# Antibody substitutions at the surface of a Burkholderiaceae Imm42 family immunity protein

Target, the Imm42 family protein or one domain of it: MIFGDPNLFSVWFDPVELWSTNSIKNGCLSYVIGGKFISTAKSTIGADITQMSALECLRRDIGDGGIFDLPVREAYKVLCDRAFPSVDSGANCSERTYLVSVGSLLDDGHNIFLLNSESKSKLICGCDGDSGESVFELILDNGVVESVIRGSIDGWGAFMRMIKNI

Starting antibody Fv, heavy and light variable domains: VH: EVKLVESGGGLVKPGGSLKLSCAASGFSLSYSTISWVRQTADKRLEWVASIYDQDLAEYSGSVKGRFTISRDIARNILYLQMSSLRSEDTAMYYCARTELIVPGFAYWGQGTLVTVSA VL: DVVVTQTPLSLPVSLGDQASISCRSSQSLDEGFFFSYYEWYLQKPGQSPKLLIYKGSSRASGVPDRFSGSGSGTDFTLKISRVEAEDLGVYYCFQVNILAITFGGGTKLEIK

Here is the predicted structure of the unmutated complex.
Amino acid sequence: MIFGDPNLFSVWFDPVELWSTNSIKNGCLSYVIGGKFISTAKSTIGADITQMSALECLRRDIGDGGIFDLPVREAYKVLCDRAFPSVDSGANCSERTYLVSVGSLLDDGHNIFLLNSESKSKLICGCDGDSGESVFELILDNGVVESVIRGSIDGWGAFMRMIKNI
Amino acid sequence: EVKLVESGGGLVKPGGSLKLSCAASGFSLSYSTISWVRQTADKRLEWVASIYDQDLAEYSGSVKGRFTISRDIARNILYLQMSSLRSEDTAMYYCARTELIVPGFAYWGQGTLVTVSA
Amino acid sequence: DVVVTQTPLSLPVSLGDQASISCRSSQSLDEGFFFSYYEWYLQKPGQSPKLLIYKGSSRASGVPDRFSGSGSGTDFTLKISRVEAEDLGVYYCFQVNILAITFGGGTKLEIK
């Protein structure tokens, strides 16, 4: 099941029947960002959707944290340091306002952030254990990422209702 | 500003057909979930149909097989094709949309009246 | 077939009273990864319905804090701590889950 445009931002749910029950669908979850697949094969899709529905970008205008214009590697490092502070940093809590990879994607080390300026939005993508050379960004129109995430949550609900009404 | 304007309601005989339109402005139907909801004379509300991303369509049991929800992305218009109409389909028909931040039906049109009578 | 039972059907109040409206879904869910949307709408005479509460307890824009929603699973409640004249009309609950999309039957909040 595909939601959005894989040339911009897309969410793919791919349940694997042999890993699943009637009520619990396990399989693959991917974000496709500018044609690049960011995937996990360890998704319990309903649990990931529950966490996606709690994203800050679906609750309020998240802004850009004053870092929209930073070079992408610097912005990624700032975002990661805020979202995942080390035990030794003295931070009492994490700042995950901009994080849009949750659940199984985040567990596989995919760190994906959304920044909203007044005119444009930006995705910033990287993976744990990288030297930062794979970090990339994509510029989008405001609201596209949020709309695709909302649509994927709603579409999964519709899919689940349809298979239970047979 | 978000606007939804329904049209195409009217009087029709049982077994007849009618096509409703909802002109949307202030947002794109792309990636959007948009729905038809109806209200009968006793003031009860009933969800009728929704259309999701990739034109995934879902229907209530009361209309499945008789109604078709569709959209024209280029013109930003939602449709409801109604056929095999019954007296119990008599209602005010609203189109309704979720907002990105507010997942409920945050926006409603003013409605279009459908009367199914002999 | 999923039924959402909304009680009471009519709720006469004096201004300043507390009011409570309840909805119960007929479905029992045993899913480990289930999510539901609980929503409340108010329709004033001559108007389209307006969203009051989404996701069980979140107030829509412009909704006063005297409105509160609560509940989980099959049971959810709307409370009005101090009824004002602008609150009169018909209230509807709405449930979306992996089994159904269903409105409650409505509750008319009216002056005694």
């Amino acid at each position: 099941m595909i939601f959005g445009d894989p040339n911009l931002f897309s969410v793919w749910f791919d349940p694997v029947e042999l890993w699943s029950t009637n009520s619990i669908k396990n399989g693959c979850l991917s974000y496709v960002i500018g044609g690049k697949f960011i995937s996990t094969a360890k998704s319990t899709i309903g649990a990931d959707i529950t966490q996606m529905s709690a994203l800050e970008c679906l609750r309020r205008d998240i802004g850009d944290g004053g870092i929209f214009d930073l070079p992408v590697r610097e912005a990624y490092k700032v975002l990661c340091d805020r979202a995942f502070p080390s035990v030794d940093s003295g931070a009492n809590c994490s700042e995950r306002t901009y994080l849009v990879s949750v659940g199984s994607l985040l567990d596989d080390g995919h760190n994906i952030f959304l920044l909203n300026s007044e005119s444009k939005s930006k995705l910033i993508c990287g993976c744990d254990g990288d030297s930062g050379e794979s970090v990339f960004e994509l510029i989008l129109d405001n609201g596209v990422v949020e709309s695709v995430i909302r649509g994927s949550i709603d579409g999964w609900g519709a899919f689940m209702r349809m298979i239970k009404n047979i | 500003e978000v606007k939804l304007v329904e049209s195409g309601g009217g009087l029709v005989k049982p077994g007849g057909s009618l096509k409703l339109s909802c002109a949307a402005s202030g947002f794109s139907l792309s990636y959007s979930t948009i729905s038809w909801v109806r209200q009968t004379a006793d003031k009860r509300l009933e969800w009728v149909a929704s259309i999701y991303d990739q034109d995934l369509a879902e229907y209530s049991g009361s209309v499945k097989g008789r109604f078709t929800i569709s959209r024209d992305i280029a013109r930003n218009i939602l449709y409801l094709q109604m056929s095999s109409l019954r007296s119990e389909d008599t209602a005010m028909y609203y189109c309704a949309r979720t907002e990105l931040i507010v997942p409920g039906f945050a926006y409603w049109g003013q409605g279009t009246l459908v009367t199914v009578s002999a | 077939d999923v039924v959402v039972t909304q009680t009471p059907l009519s709720l006469p109040v004096s201004l300043g009273d507390q009011a409570s409206i309840s909805c119960r879904s007929s479905q029992s869910l045993d899913e480990g990864f289930f999510f539901s949307y609980y929503e409340w709408y108010l329709q004033k005479p001559g108007q389209s319905p307006k969203l009051l509460i989404y996701k069980g307890s979140s107030r829509a824009s412009g909704v006063p804090d005297r409105f509160s929603g609560s509940g989980s699973g099959t049971d959810f409640t709307l409370k009005i701590s101090r009824v004002e004249a602008e609150d009169l009309g018909v209230y509807y609950c709405f449930q979306v889950n992996i089994l159904a999309i269903t409105f409650g039957g409505g509750t008319k909040l009216e002056i005694k």

The site centers on the target's helix from V144 to M162, flanked by its N-terminal residues and the stretch from T44 to R60. Numbering is sequential along each chain, and antibody residues are labeled heavy or light. All structures and outcomes are computational predictions focused on the interface, not measurements. Each mutant is compared with the parent sequence, the best design up to that point.

## 1. Heavy I101P + light N97F

Heavy I101 rests against target L58, R59 and R60, while the backbone of light N97 hydrogen-bonds to target R161. The mutant comes out far behind in the prediction and is dropped. It cannot be placed reliably on the target. Proline may distort CDR-H3, or phenylalanine may crowd CDR-L3.

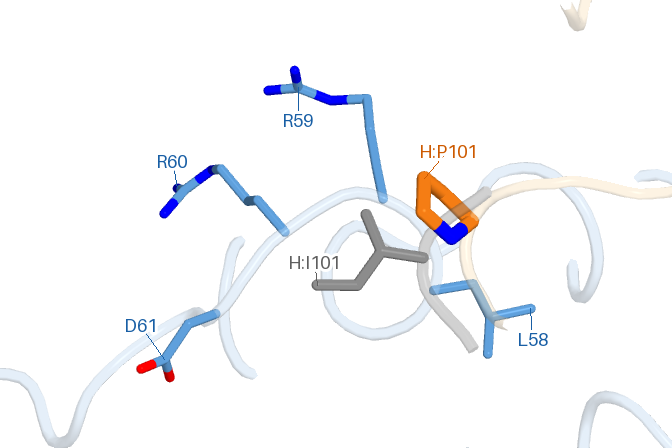
Heavy I101P near target L58, R59 and R60, with the old side chain gray, the new one orange and target residues blue. These views use one predicted model apiece and draw its polar contacts as dashes; the text goes by what most predictions agree on, which may be fewer bonds.

## 2. Heavy P103S

Heavy P103, in CDR-H3, only grazes target R150. Serine here is expected to hurt, so proline stays. The new residue makes no consistent contact. Since little direct contact is lost, proline's value may lie in stiffening the loop.

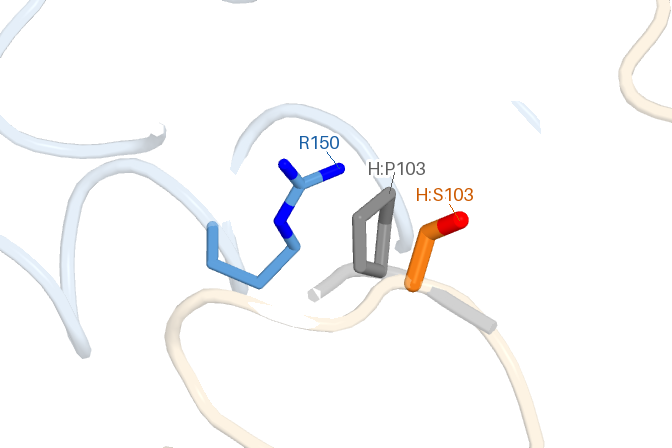
Heavy P103S beside target R150.

## 3. Light I98L + light A100G

In CDR-L3, light I98 lies against target M160 and K164, and light A100 brushes R161. The pair is predicted to boost binding and enters the parent sequence. Both positions keep their partners, while light F34 gains contact with target G157. Altered branching or a freer backbone may let the light-chain loops settle better, but the two effects cannot be separated.

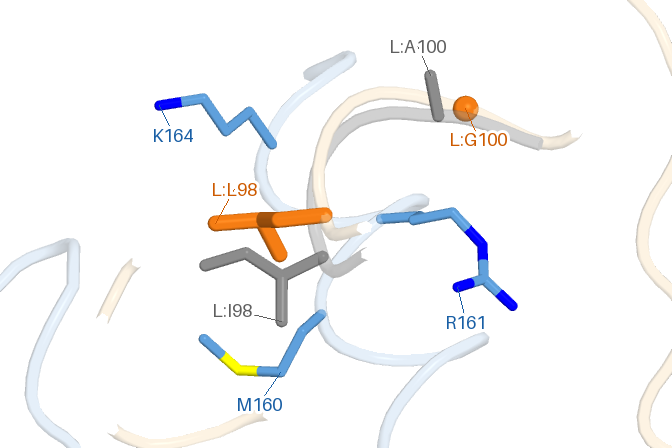
Light I98L + light A100G with target M160, R161 and K164.

## 4. Heavy Y31K + light F33V

Heavy Y31 covers target G4, S147 and V148, and light F33 meets target I24, T44, G46 and A47. By the model, this mutant is much less likely to bind, and it is discarded.

Heavy K31 makes only a backbone hydrogen bond to S147. Light V33 retains G46 and A47 and adds a backbone bond to T50. Light F34 shifts from target G157 to G46 and W156, and heavy Q54 loses its bond to target G4. Replacing tyrosine with a charged chain over an uncharged patch is a plausible cost, though it is not isolated.

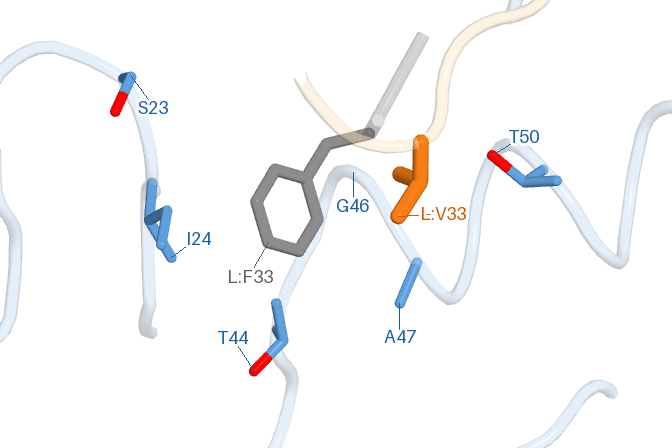
Light F33V with target T44, G46, A47 and T50.

## 5. Heavy Y52W + light F35S

Heavy Y52 lies along the target helix at D154, G155 and A158, while light F35 contacts target S53 and I153. Together the substitutions are expected to hurt badly and are rejected. No dependable binding geometry emerges. Tryptophan may be too large for this close approach to the helix, or serine may remove needed hydrophobic surface.

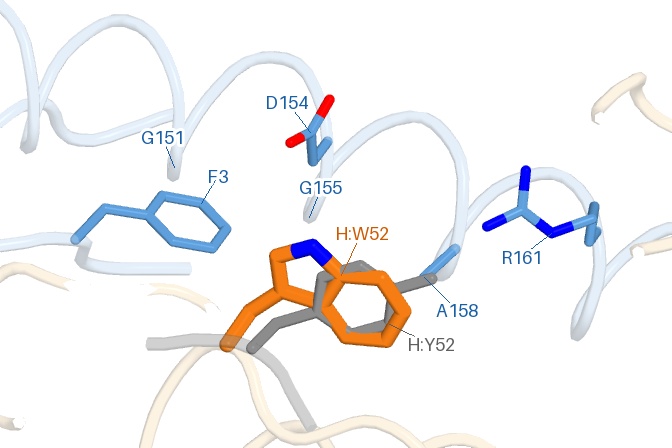
Heavy Y52W near target D154, G155, A158 and R161.

## 6. Heavy L100F

Heavy L100, in CDR-H3, touches target G143 and S147. This mutant comes out ahead in the prediction and becomes the parent sequence. Phenylalanine keeps both contacts, reaches target L58, E146 and R150, and forms a backbone hydrogen bond to R150. The broad ring probably covers the nonpolar parts of these side chains better than leucine does.

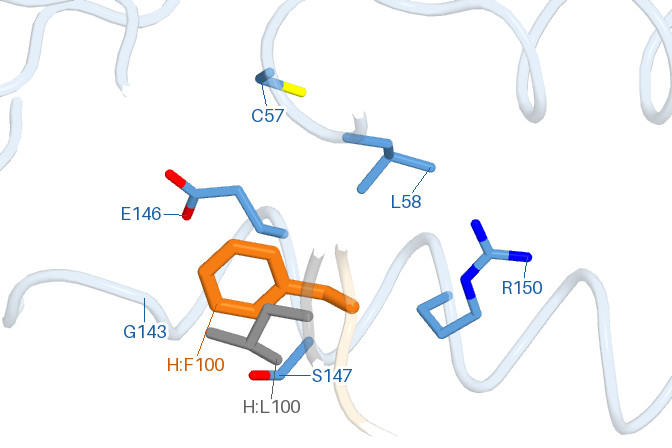
Heavy L100F among target L58, G143, E146, S147 and R150.

## 7. Heavy F100R + light L98F

Heavy F100 spans target L58, G143, E146, S147 and R150, and light L98 sits against target M160 and K164. The mutant is predicted to diminish binding sharply and is not kept.

Heavy R100 holds only G143 and E146, losing the bond to R150, whereas light F98 keeps both partners. This points toward the arginine, which also brings positive charge near R150, although a poor fit of light F98 remains possible.

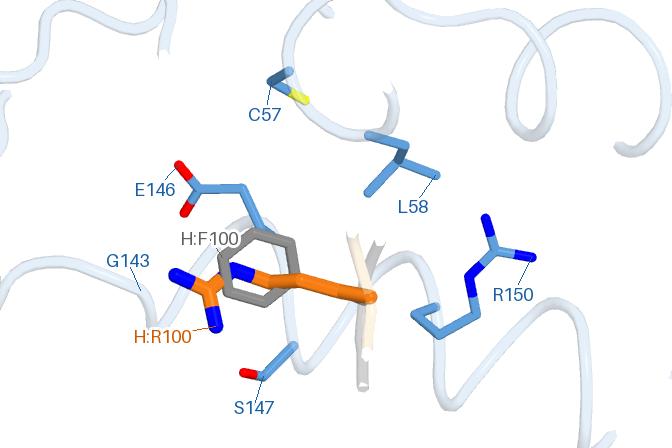
Heavy F100R with target G143, E146, S147 and R150.

## 8. Heavy E99S + light F35L

Heavy E99 makes marginal contact with target R150, and light F35 now touches target S53. The model rates the mutant more likely to bind, and both substitutions carry forward.

Heavy S99 stays peripheral, while light L35 contacts target I49 as well as S53. Light K55 regains a hydrogen bond to the S53 backbone, and heavy E58 contacts target M162. Leucine may fit this helical surface more snugly, but the serine could also contribute by reshaping CDR-H3.

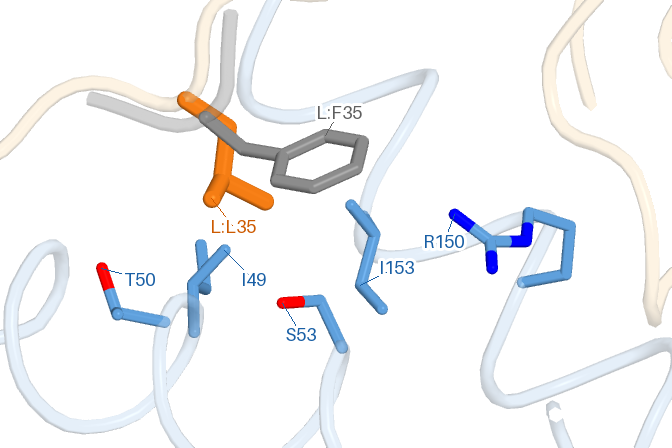
Light F35L beside target I49, S53 and I153.

## 9. Heavy D53T + heavy V102S

Heavy D53, in CDR-H2, leans on target F3 and hydrogen-bonds to the G4 backbone. Heavy V102 has no regular target partner. The mutant falls behind in the prediction and is set aside.

Heavy T53 keeps F3 but loses the bond, and heavy Y31 slips from target G4 and S147 toward V144. Aspartate probably anchors the target's N-terminus better, though heavy S102, still out of contact, could act through loop shape.

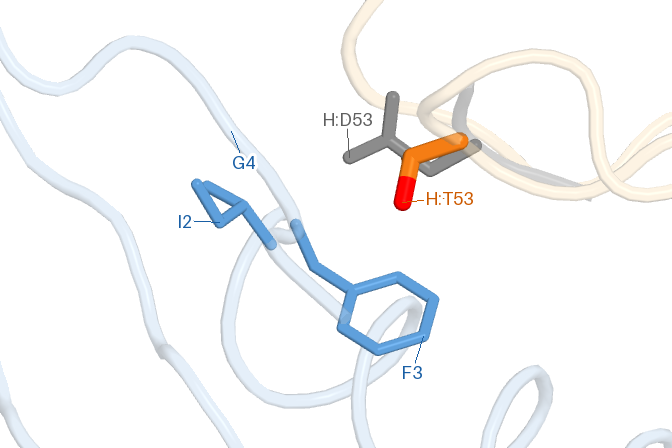
Heavy D53T next to target I2, F3 and G4.

## 10. Heavy I101T

In the parent sequence, heavy I101 contacts target R59. Threonine leaves predicted binding about unchanged and is not adopted. It touches both L58 and R59, while light K55 loses its bond to target S53. The position appears to accept a smaller, more polar side chain.

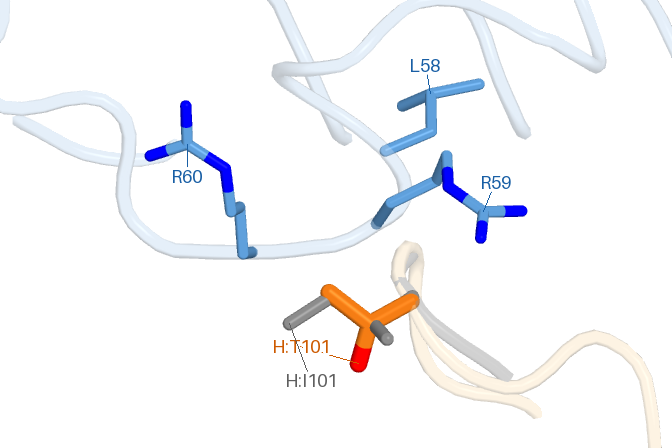
Heavy I101T with target L58, R59 and R60.

## 11. Light F33N

Light F33, in CDR-L1, lies over target T44, G46 and A47. The mutant comes out level in the prediction, so the parent sequence stands. Asparagine keeps G46 and A47 and gives up T44. The ring therefore seems dispensable, which makes heavy Y31K the likelier liability in mutant 4.

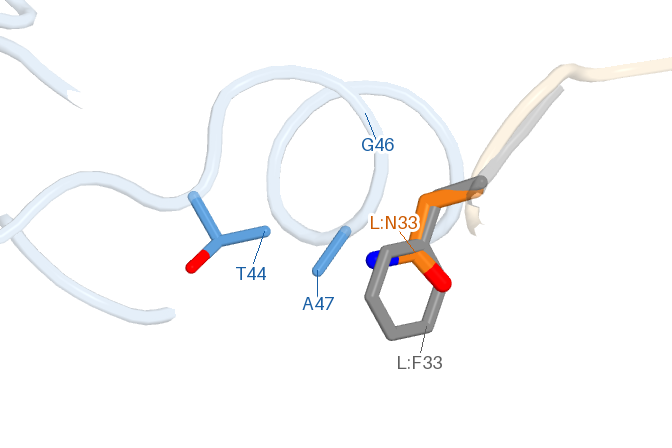
Light F33N over target T44, G46 and A47.

## 12. Heavy Q54N + heavy P103S

Heavy Q54 hydrogen-bonds to the backbone of target G4, and heavy P103 now presses against target R150. The combination is expected to hurt and goes no further.

The shorter heavy N54 touches F3 instead of bonding to G4, and heavy S103 hardly reaches R150. Light L35 and K55 both lose target S53. Because heavy P103S alone already came out behind, the asparagine's share is uncertain.

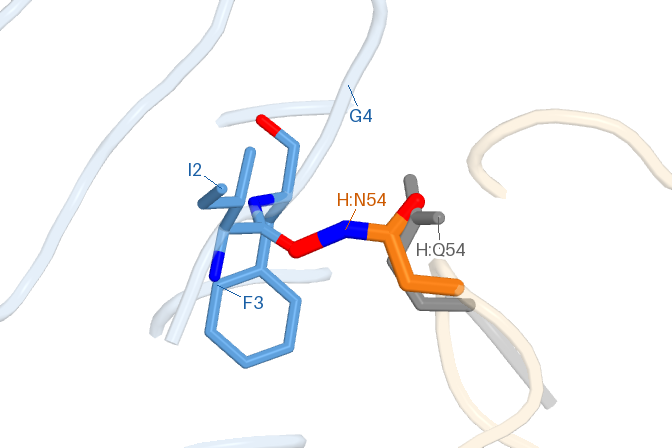
Heavy Q54N beside target I2, F3 and G4.

## 13. Heavy L56S + light L98W

Heavy L56 contacts target G155 and M162, and light L98 contacts target M160 and K164. This mutant is far less likely to bind, by the model, and is dropped. Its position on the target is unresolved. Serine may uncover the methionine, or tryptophan may overfill its site. Both mutants with an aromatic at light 98 fare badly, but each carries another substitution.

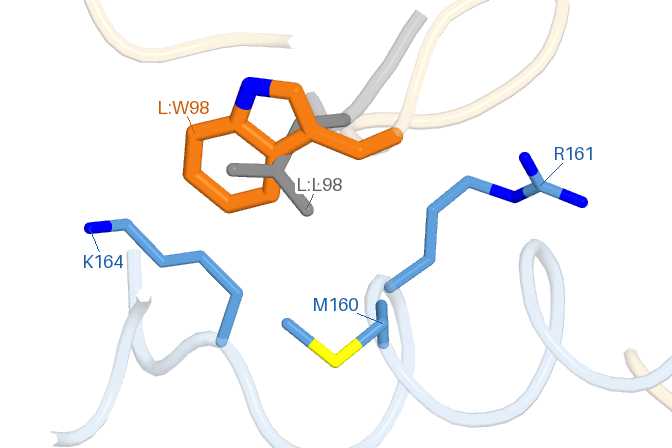
Light L98W, laid onto the parent sequence's pose, near target M160, R161 and K164.

## 14. Light F34V

Light F34 reaches target G157 and M160. Valine is expected neither to help nor to hurt appreciably, and phenylalanine is retained. Light V34 contacts target T50 instead, light L35 gains I153, and light F33 loses T44 and G46. CDR-L1 seems able to trade one packing arrangement for another.

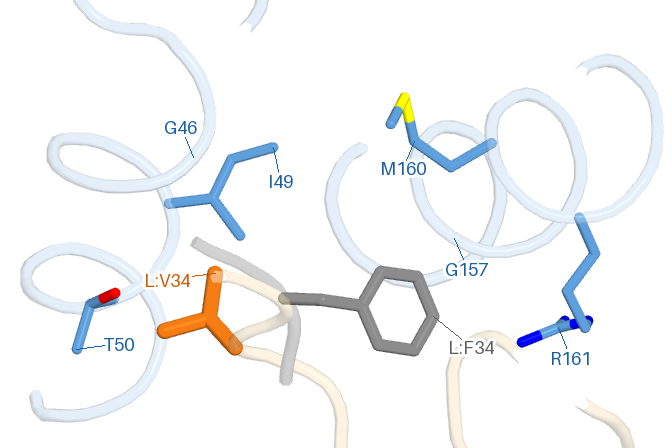
Light F34V with target T50, G157 and M160.

## 15. Heavy F100Y + heavy I101F

Heavy F100 lies on target E146, S147 and R150, with a backbone bond to R150, while heavy I101 touches target R59. The prediction is roughly a tie, leaving the parent sequence in place. Tyrosine preserves those interactions and adds G143, and heavy F101 spreads over L58, R59 and R60. The conserved ring at heavy 100 probably sustains the fit, while the added contacts bring no clear benefit.

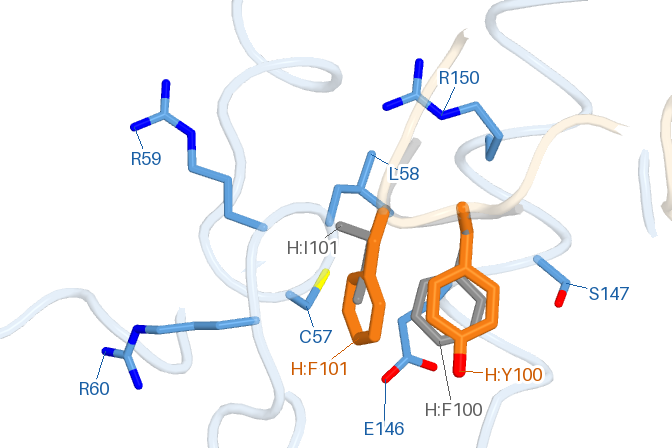
Heavy F100Y + heavy I101F with target L58, R59, R60, E146, S147 and R150.

## Final design and target preferences

The best design is mutant 8: VH: EVKLVESGGGLVKPGGSLKLSCAASGFSLSYSTISWVRQTADKRLEWVASIYDQDLAEYSGSVKGRFTISRDIARNILYLQMSSLRSEDTAMYYCARTSFIVPGFAYWGQGTLVTVSA VL: DVVVTQTPLSLPVSLGDQASISCRSSQSLDEGFFLSYYEWYLQKPGQSPKLLIYKGSSRASGVPDRFSGSGSGTDFTLKISRVEAEDLGVYYCFQVNLLGITFGGGTKLEIK

It carries heavy E99S + L100F and light F35L + I98L + A100G. It comes out far ahead of the starting sequence in the prediction, with a confidently modelled interface.

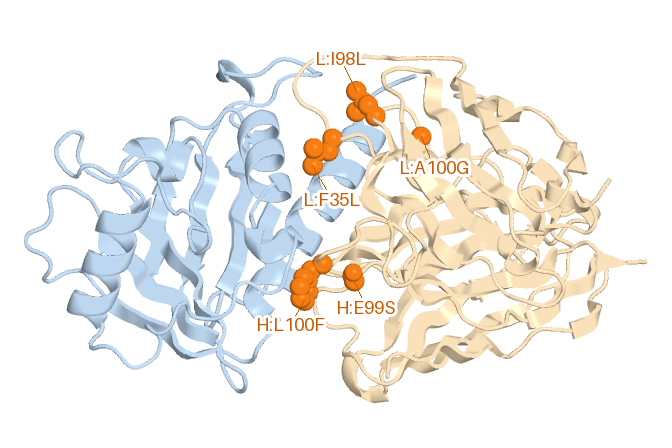
The final complex, with the target pale blue, the antibody pale orange and side chains that differ from the start as orange spheres.

The predictions favor an aromatic ring at heavy 100 against target E146, S147 and R150, the only gain traced to a single substitution, and proline at heavy 103. With less certainty, they favor leucine at light 35 against target I49 and S53, and at light 98 against M160 and K164.

They also support keeping heavy Y31, Y52 and L56 along the main helix, and heavy D53 and Q54 as hydrogen-bond partners for the target's G4 backbone. Salt bridges from heavy E58 to target R161 and from light E31 to target K164 appear in both the starting and final models, but are untested. Light 33, light 34 and heavy 101 tolerate changes in size.

The clearest substitution to avoid is serine at heavy 103. On evidence from paired substitutions only, the predictions also disfavor positive charge at heavy 31 or 100, larger rings at heavy 52 or light 97 and 98, serine at heavy 56 or light 35, and proline at heavy 101.